Target, a leucine rich repeat-containing protein from Candidatus Electronema aureum: MSKEEALRRIKEAAETGATELNLDFQKLTELPLELFQLTNLTCLALVHNHLTSLPPEIVQLTNLRELWLYGNPLTSPPIEIAYKGIKAIREYFAAAKEGTKE
Starting reference, an antibody Fv with heavy and light chains: VH: EVQLVESGGGLVQPGRSLRLSCAASGFTFSDYQMHWVRQAPGKGLEWVSGISSGGSIIGYADSVKGRFTISRDNAKNSLYLQMNSLRAEDTALYYCAKVNSDGSYGGVGLDVWGQGTMVTVSS VL: DIQMTQSPSSVSASVGDRVTITCRATQGIDRLLAWYQQKPGKAPKLLIYAADTLQSGVPSRFSGSGSGTDFTLTISSLQPEDFATYYCQQGYGVVFTFGGGTKVEIK

Co-folded model of the target and the binder:
């Protein structure tokens, strides 16, 4: 039921206008779409989930300054980029969108 | 220029309280995690507490949990440490420090440190 | 919680020597490790973050390596100004831990 708990926290953050959201240890394999409506977020904690990729929609969180990803089996973006933080992650997705992708 | 200035240290008796302040300038304070790190005379560095850029996610070293409270006021570019129930082992130089990324947790280090404020707990 | 064991606790070396300092975590920390230099009477100075990324303004004779549990700081050719104590630090989120330090003394 960890997806249900994640959705509950997302709903609460939306209702309170919270700028920080902790989703550590929620066994997530993907991020709920509702997350990307939280445009006020400045910090998103995702430590120790089961994420193999971040969706491009993560760049919609334009106020995000902290994105905690330790303990996920990420392959996209590569972990070396993810460790450099949200700015590097945004650049990664911007480069992929520029159309060298086939 | 990026600057951190700690204040509020002093000599106090065991069991008393102090409040440390750290004034930040030269960068967008609200973008960064902030930390307190202390160093007892002649000893190594000891992490004390950290606080997220928005102020709602907080960590403490076990040695200070329940006695110390970290906080920040982003409108005043200030970081605080409320130290209650002080003990002799809390005697140290207390540093305020900023992380080197835009508050992102991706291999961060503490790139700007203040000069520290000395706290001495003695009868 | 994660503890950091740093070795050696001290080393004496000559100018020009290669000096290697190690840091070991009690569990895997990926690449979430930083190295600091501290001279007497001064605040610590960040040398390396993300295990191997050199902080701006730090001389290239400093390098870091490792991932997982075992990490190394190397000074390729020790200079007189490198007399200092060196610390590793791990952390994720807002929780950090420092190693015990390594004092480097110049003969």
């Amino acid at each position: 039921m960890s997806k249900e708990e994640a959705l509950r926290r997302i709903k609460e953050a939306a209702e309170t206008g919270a700028t920080e959201l902790n989703l550590d240890f929620q066994k997530l394999t993907e991020l709920p779409l509702e997350l990307f409506q939280l445009t006020n977020l400045t910090c998103l904690a995702l430590v120790h989930n089961h994420l193999t990729s971040l969706p491009p929609e993560i760049v919609q969180l334009t106020n995000l300054r902290e994105l905690w990803l330790y303990g996920n089996p990420l392959t996209s973006p590569p972990i070396e980029i993810a460790y450099k933080g949200i700015k590097a992650i945004r650049e990664y997705f911007a480069a992929a969108k520029e159309g060298t992708k086939e | 220029e990026v600057q951190l200035v700690e204040s509020g240290g002093g000599l106090v008796q065991p069991g008393r309280s102090l409040r440390l302040s750290c004034a930040a300038s030269g960068f967008t304070f609200s973008d960064y995690q902030m930390h307190w790190v202390r160093q007892a005379p002649g000893k190594g560095l000891e992490w004390v507490s950290g606080i997220s850029s928005g102020g709602s996610i907080i960590g403490y070293a076990d040695s200070v949990k329940g006695r110390f409270t970290i906080s920040r006021d982003n409108a005043k570019n200030s970081l605080y440490l409320q130290m209650n129930s002080l003990r002799a082992e809390d005697t140290a130089l207390y540093y305020c420090a900023k992380v080197n990324s835009d508050g992102s947790y991706g291999g961060v280090g503490l790139d700007v440190w203040g000069q520290g404020t000395m706290v001495t707990v003695s009868s | 919680d994660i503890q950091m064991t740093q070795s050696p606790s001290s080393v004496s070396a000559s100018v020009g020597d290669r000096v290697t300092i190690t840091c070991r975590a009690t569990q895997g920390i990926d690449r979430l490790l930083a190295w600091y230099q501290q001279k007497p009477g001064k605040a610590p100075k960040l040398l390396i973050y993300a295990a191997d990324t050199l902080q701006s303004g730090v001389p290239s004779r400093f390098s870091g390596s490792g991932s997982g549990t075992d990490f190394t700081l190397t000074i390729s050719s020790l200079q007189p100004e490198d007399f200092a104590t060196y610390y590793c630090q791990q952390g994720y989120g807002v929780v950090f831990t420092f190693g015990g330090g390594t004092k480097v003394e110049i003969k």

Every structure and every ranking on this page comes from computation; nothing here has been measured at the bench. Residues are numbered sequentially along each chain.

### Heavy S104Q / light D30L

This candidate carries one mutation in CDR-H3 and one in CDR-L1, and its modelled interaction is weaker than the reference's. Heavy S104 sits against target G85, and its side chain hydrogen-bonds to the backbone of target I86. Q104 loses that bond and only brushes its surroundings. Light D30 lies against target Y70 and Y83, while L30 keeps only Y83. Glutamine may simply be too long for the serine's place, but the pair doesn't show which mutation costs more. The reference stays.

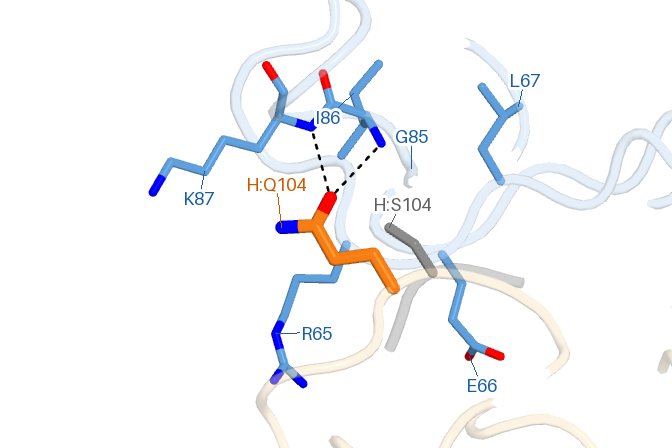
Close-up of heavy S104Q, with the old side chain in gray, the new one in orange and target residues, including G85 and I86, in blue. These views use one predicted model apiece and draw its polar contacts as dashes; a bond that most other predictions lack is treated as absent in the text.

### Heavy S56R / light D30R

Two arginines go in, at CDR-H2 and CDR-L1, and the candidate falls far behind in the prediction. In the reference, heavy S56 bonds to target E20 through both backbone and side chain, and light D30 rests on target Y70 and Y83. With both arginines, the model settles on no reliable interface, so there are no new contacts to compare. Charge alone would favor arginine near E20, so bulk may be the problem at heavy 56. The reference is unchanged.

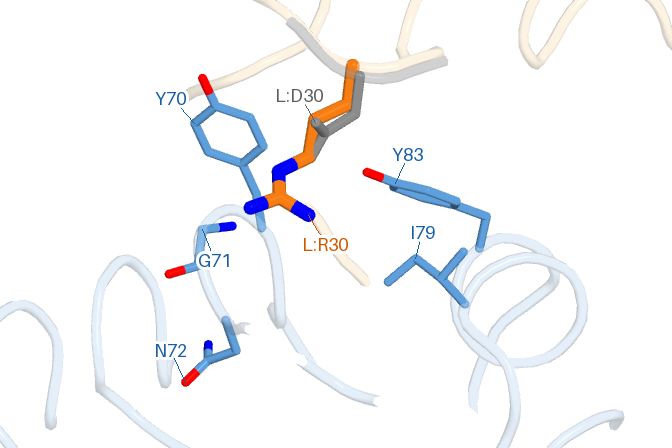
Close-up of light D30R, laid onto the earlier design's pose, with target Y70, G71, N72, I79 and Y83.

### Light D30E

This single mutation in CDR-L1 outperforms the reference in silico and replaces it. D30 packs against target Y70 and Y83; E30 instead places a side-chain hydrogen bond on the backbone of target G71. Glutamate keeps the negative charge and is slightly longer, which probably helps it reach. The whole pose also shifts: heavy S52 trades its bond to target E20 for one to E66, and heavy S101 now packs on target K84.

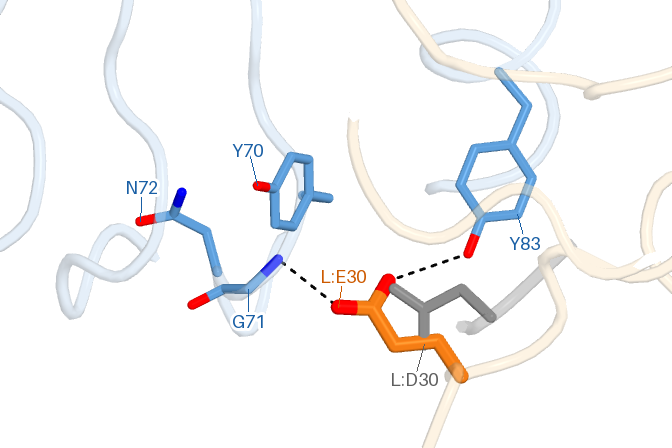
Close-up of light D30E, with target Y70, G71, N72 and Y83.

### Heavy S56A / heavy D102P

With these mutations in CDR-H2 and CDR-H3, predicted affinity is far lower. Position 56 isn't an obvious culprit, since S56 has only loose contacts in the new reference and A56 gains a backbone hydrogen bond to target E20. Heavy D102 has more to lose: it packs on target G85 and K87, pairs backbone to backbone with I86, and bonds through its side chain to the backbones of I86 and K87. P102 holds none of this, plausibly because proline has neither the acid group nor a free backbone NH. The light E30 bond to target G71 goes too. The reference stays.

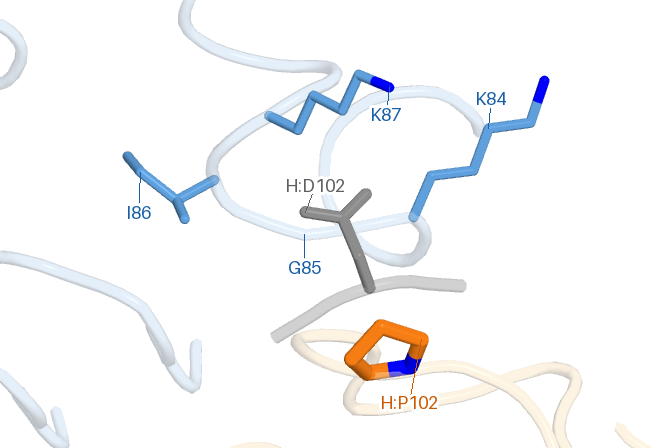
Close-up of heavy D102P, with target K84, G85, I86 and K87.

### Heavy D31L / light A50V

The modelled interaction gets weaker with this pair, in CDR-H1 and CDR-L2. Heavy D31 forms a salt bridge with target K87; L31 packs on target R65 instead. Light V50 rests on target Y83 just as A50 does. Leucine has no charge to offer the target's basic residues, which is a likely part of the loss, though the pair is not separated. A salt bridge between light R31 and target E80 also disappears. The reference is kept.

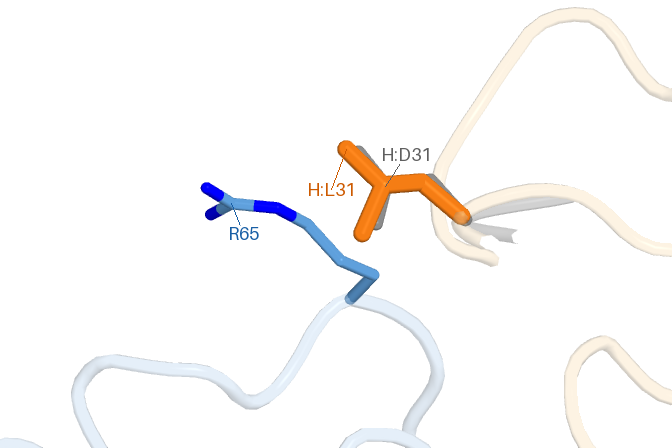
Close-up of heavy D31L, with the old binder laid onto the new pose, and target R65.

### Heavy S52H / heavy G103Y

This candidate, mutated in CDR-H2 and CDR-H3, lands far behind the reference in the prediction. H52 does well on paper, keeping the serine's bond to target E66 and its contact with W68 while adding C43. Heavy G103 pairs backbone to backbone with target L67, and Y103 gives that up for loose contacts only. The tyrosine may therefore cost more than it returns, but its share of the loss isn't isolated. The reference does not change.

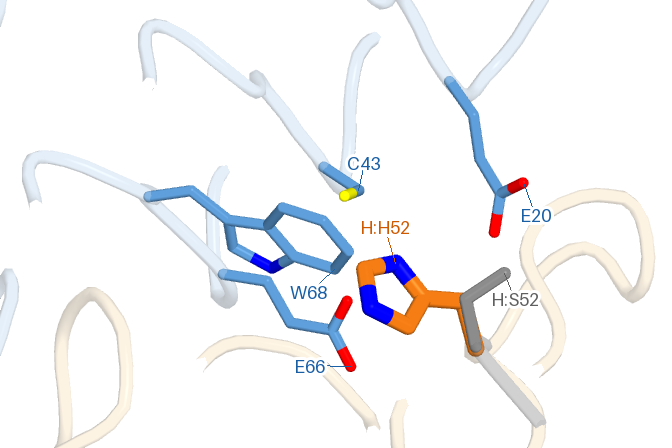
Close-up of heavy S52H, with the old binder laid onto the new pose, and target E20, C43, E66 and W68.

### Heavy S56Y / light G93F

Two aromatic residues enter, at CDR-H2 and CDR-L3, and predicted affinity drops by a large margin. Yet both make more contact than the residues they replace: Y56 packs on target E20 and bonds to it through its backbone, and F93 covers target C43, A45 and W68. The pose shifts, and heavy S52 and G54 move their bonds from target E66 to E20. These contacts don't explain the drop; crowding by two large rings is one possibility. The reference stays.

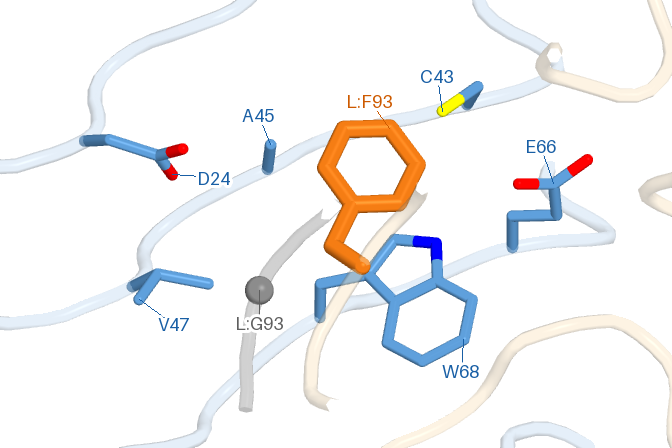
Close-up of light G93F, with the old binder laid onto the new pose, and target D24, C43, A45, V47, E66 and W68.

### Heavy I57M / heavy D102E

This pair, in CDR-H2 and CDR-H3, comes out level with the reference, which is kept. I57 packs on target W68 alone, whereas M57 spreads over E20, L21, N22, C43, A45 and W68. At 102, the longer acid loses the aspartate's bonds to target I86 and K87 and stays only loosely nearby. A gain at one position may be offsetting a loss at the other, but the pair can't confirm it.

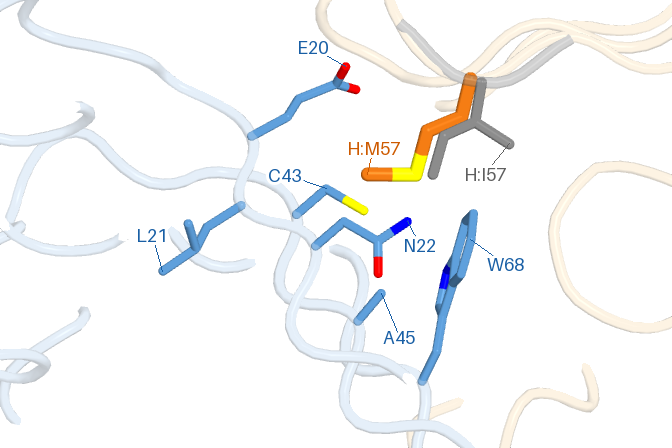
Close-up of heavy I57M, with the old binder laid onto the new pose, and target E20, L21, N22, C43, A45 and W68.

### Heavy S101Y / heavy Y105F

Both mutations fall in CDR-H3, and the candidate underperforms in silico. S101 packs on target K84 and bonds through its side chain to the backbone of Y83, while Y101 finds no lasting contact. F105 keeps the tyrosine's contacts with target L69, Y70 and Y83 and adds A82. That makes position 101 the likelier weak point, perhaps because a large ring can't sit where the small serine does. The reference remains.

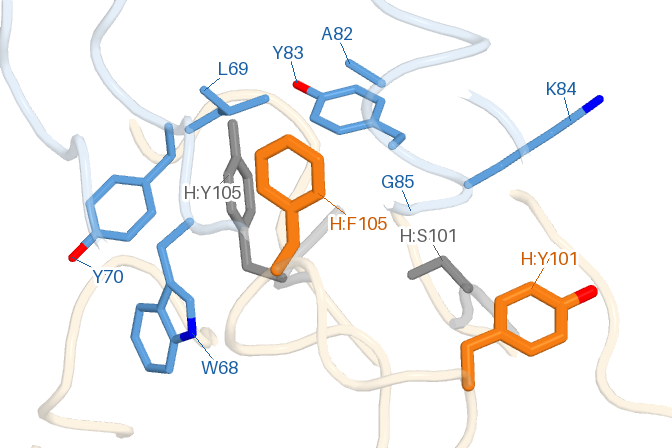
Close-up of heavy S101Y and Y105F, with target W68, L69, Y70, A82, Y83, K84 and G85.

### Heavy Q33R

Alone in CDR-H1, this mutation leaves the candidate behind in the prediction. Q33 has only slight contact with target W68, and R33 packs on it properly. No salt bridge to target E66 forms, however, so the new charge may go unpaired. The pose shifts as well, with heavy S52 and G54 moving from target E66 to E20 and heavy S101 leaving K84. The reference is unchanged.

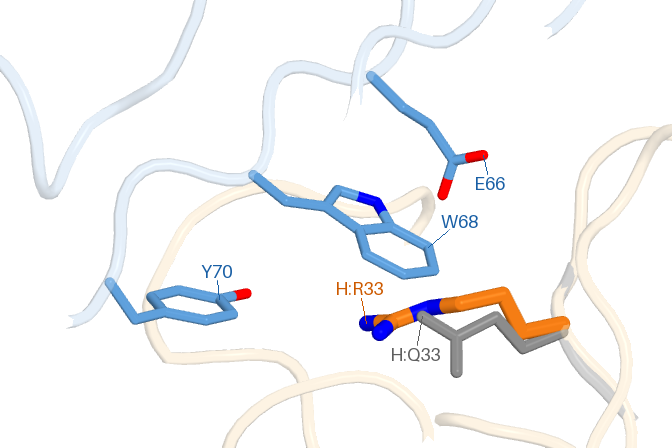
Close-up of heavy Q33R, with the old binder laid onto the new pose, and target E66, W68 and Y70.

### Heavy S56L / heavy D102S

Predicted affinity is lower for this pair, in CDR-H2 and CDR-H3. L56 gains a backbone bond to target E20 and packs on it. S102 loses the aspartate's bonds to target I86 and K87 and its packing on G85, keeping only a faint touch on K87. Serine is shorter and uncharged, which probably explains its poorer hold, though not necessarily the whole result. The reference stays.

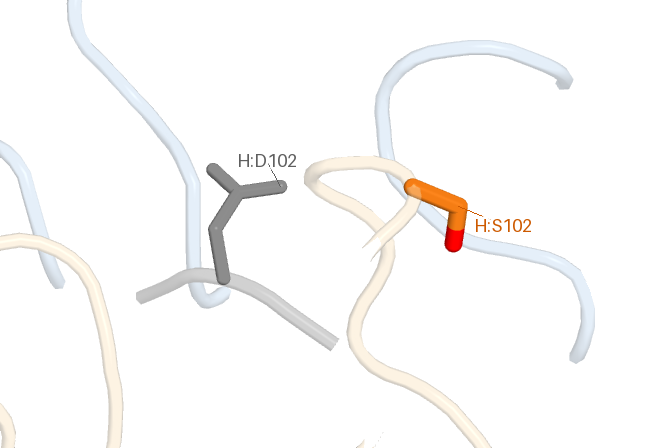
Close-up of heavy D102S, with the old binder laid onto the new pose and no target residue close enough to be drawn.

### Heavy G103E / light I29L

With mutations in CDR-H3 and CDR-L1, this candidate comes out far ahead and becomes the reference. E103 gives up the glycine's backbone pairing with target L67, but packs on R65 and K87 and forms a salt bridge with K87. Light L29 only grazes target Y70, where I29 has no lasting contact. The attraction between glutamate and lysine is the most visible reason for the gain, though the pair isn't separated. The pose shifts too: heavy S52 and G54 now bond to target E20.

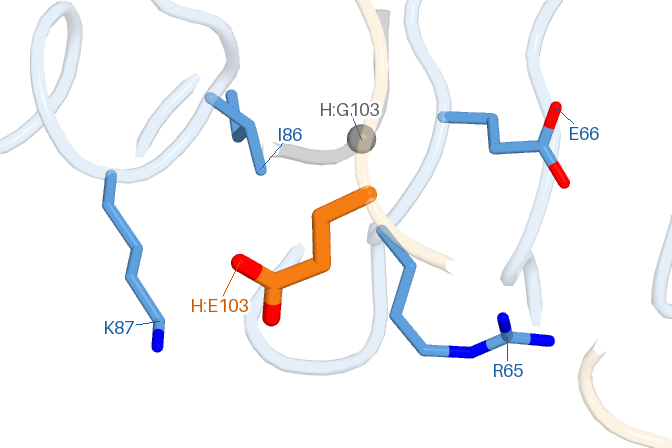
Close-up of heavy G103E, with target R65, E66, I86 and K87.

### Heavy Q33Y

This lone CDR-H1 mutation sends predicted affinity sharply down. In the new reference, Q33 hydrogen-bonds to target E66. With Y33 the model no longer settles on a dependable interface, so contacts can't be compared. A stiff aromatic ring may be a poor substitute for a flexible polar chain here. The reference stays.

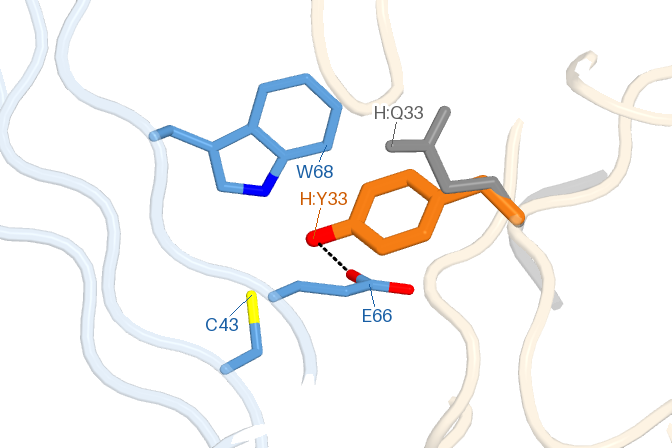
Close-up of heavy Q33Y, with target C43, E66 and W68.

### Light L29I / light D52S

Position 29 returns to its starting residue, alongside a change in CDR-L2, and the modelled interaction becomes much weaker. Little at either site accounts for it: I29 grazes target Y70 as L29 does, and neither D52 nor S52 has lasting contact. Elsewhere, heavy E103 stops packing on target R65, while light R31 gains a salt bridge with E80. The contacts leave the size of the loss unexplained. The reference is kept.

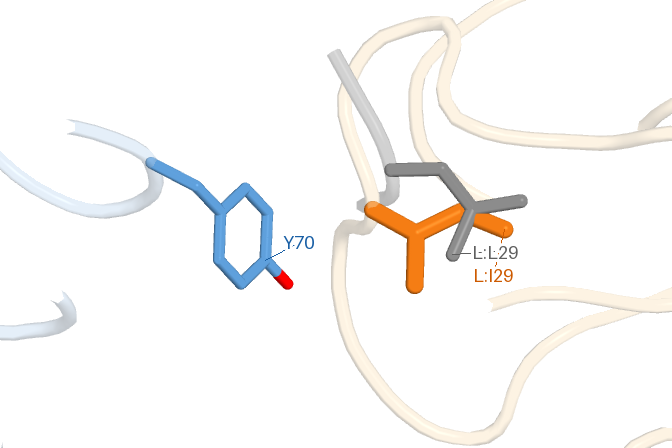
Close-up of light L29I, with target Y70.

### Light T53K / light V94I

This candidate, mutated in CDR-L2 and CDR-L3, falls behind the reference. I94 packs on target W68 just as V94 does, and position 53 has no lasting contact before or after. Away from both sites, heavy S104 loses its backbone pairing with target L67, which may contribute, while heavy S53 gains a bond to E66. No clear cause emerges, and the reference stays.

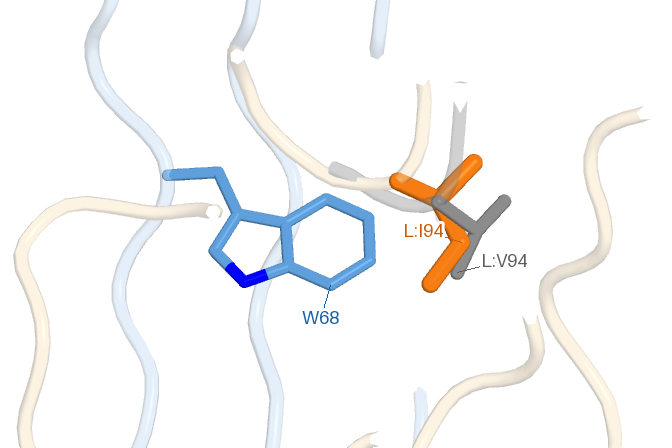
Close-up of light V94I, with target W68.

### Heavy Q33R / light T53K

Combined, these CDR-H1 and CDR-L2 mutations leave the candidate far behind in silico. R33 itself looks well placed, packing on target W68 and forming a salt bridge with E66. Light K53 merely grazes target Y83. Meanwhile, heavy D31 and D102 lose backbone bonds to target R65, and heavy E103 stops packing on it. Those losses may matter, but they don't clearly account for so large a drop. The reference is unchanged.

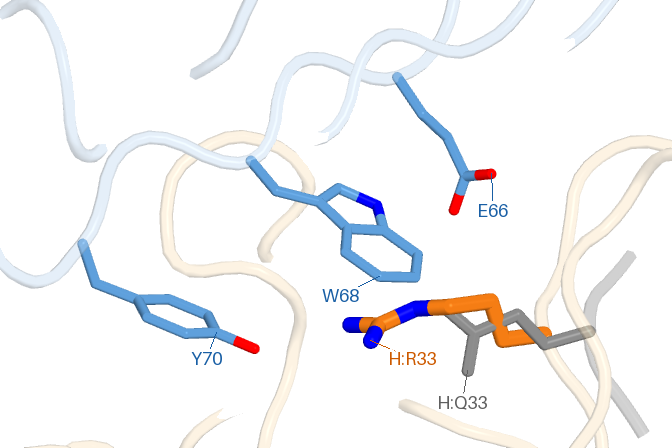
Close-up of heavy Q33R, with target E66, W68 and Y70.

### Heavy Q33R / light F96A

Here heavy Q33R is joined by a CDR-L3 mutation, and the candidate outperforms the reference and replaces it. R33 again packs on target E66 and W68 and forms a salt bridge with E66, a natural match of opposite charges. Heavy D31 gains a salt bridge with target R65, and heavy S53 bonds to E20 through backbone and side chain. Neither F96 nor A96 has lasting contact, so the contacts point to R33, but credit can't be assigned firmly.

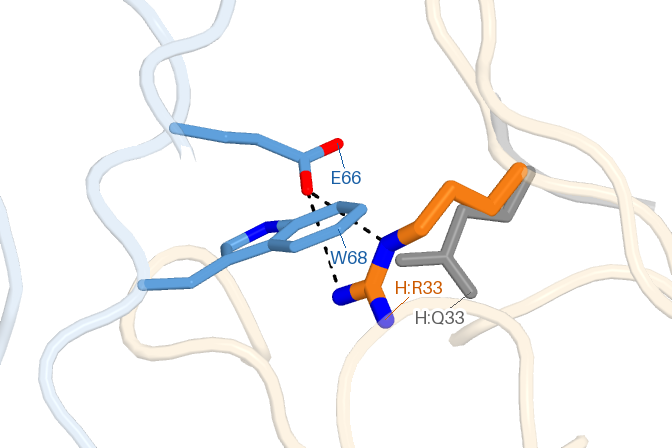
Close-up of heavy Q33R, with target E66 and W68.

### Heavy S56T / heavy S104G

These CDR-H2 and CDR-H3 mutations leave predicted affinity essentially unchanged, and the reference stays. T56 keeps both of the serine's bonds to target E20. G104 loses packing on target E66 but retains the backbone pairing with L67. Keeping those bonds probably explains why so little changes.

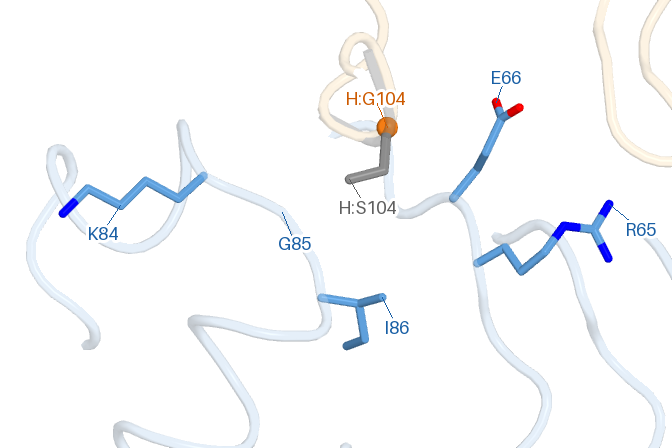
Close-up of heavy S104G, with target R65, E66, K84, G85 and I86.

### The final reference

The best candidate carries heavy Q33R / G103E and light I29L / D30E / F96A, and its predicted affinity is far higher than the starting design's.

Final sequence: VH: EVQLVESGGGLVQPGRSLRLSCAASGFTFSDYRMHWVRQAPGKGLEWVSGISSGGSIIGYADSVKGRFTISRDNAKNSLYLQMNSLRAEDTALYYCAKVNSDESYGGVGLDVWGQGTMVTVSS VL: DIQMTQSPSSVSASVGDRVTITCRATQGLERLLAWYQQKPGKAPKLLIYAADTLQSGVPSRFSGSGSGTDFTLTISSLQPEDFATYYCQQGYGVVATFGGGTKVEIK

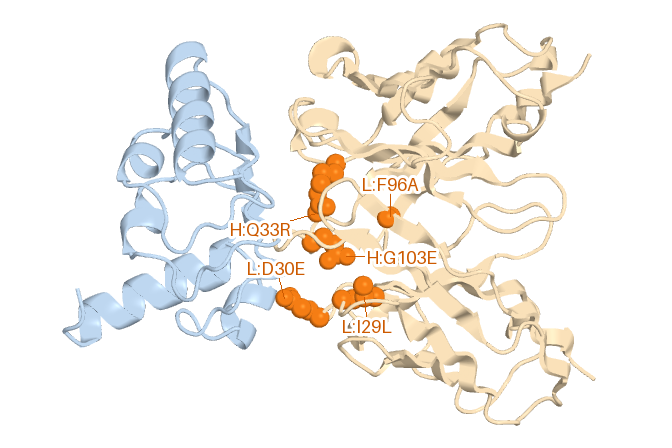
The whole final complex, with the target in pale blue, the binder in pale orange and the side chains that differ from the start as orange spheres.

### What this target wants from a binder

The predictions favor a heavy chain that matches the target's charges. An acid at heavy 103 suits target K87 and R65, and the acid at heavy 31 can pair with either. Arginine at heavy 33 suits target E66 and W68, but only in the right setting: it loses alone in an earlier reference and again beside light T53K. Tyrosine at 33 is best avoided.

CDR-H2 holds target E20 largely through its backbone, from heavy S53 to S56. Serine or threonine fits at 56; alanine, leucine, tyrosine and arginine all appear in losing pairs. In CDR-H3, small residues look safest at 101 and 104, and aspartate at 102, where only glutamate, in a pair, breaks even. An aromatic residue at 105 covers target L69, Y70, A82 and Y83.

On the light chain, glutamate at 30 is the clearest single gain, bonding to the backbone of target G71. Leucine at 29 belongs to a winning pair, and lysine at 53 to two losing ones, though neither effect is isolated. Extra contact alone is a poor guide, as the paired aromatics at heavy 56 and light 93 show.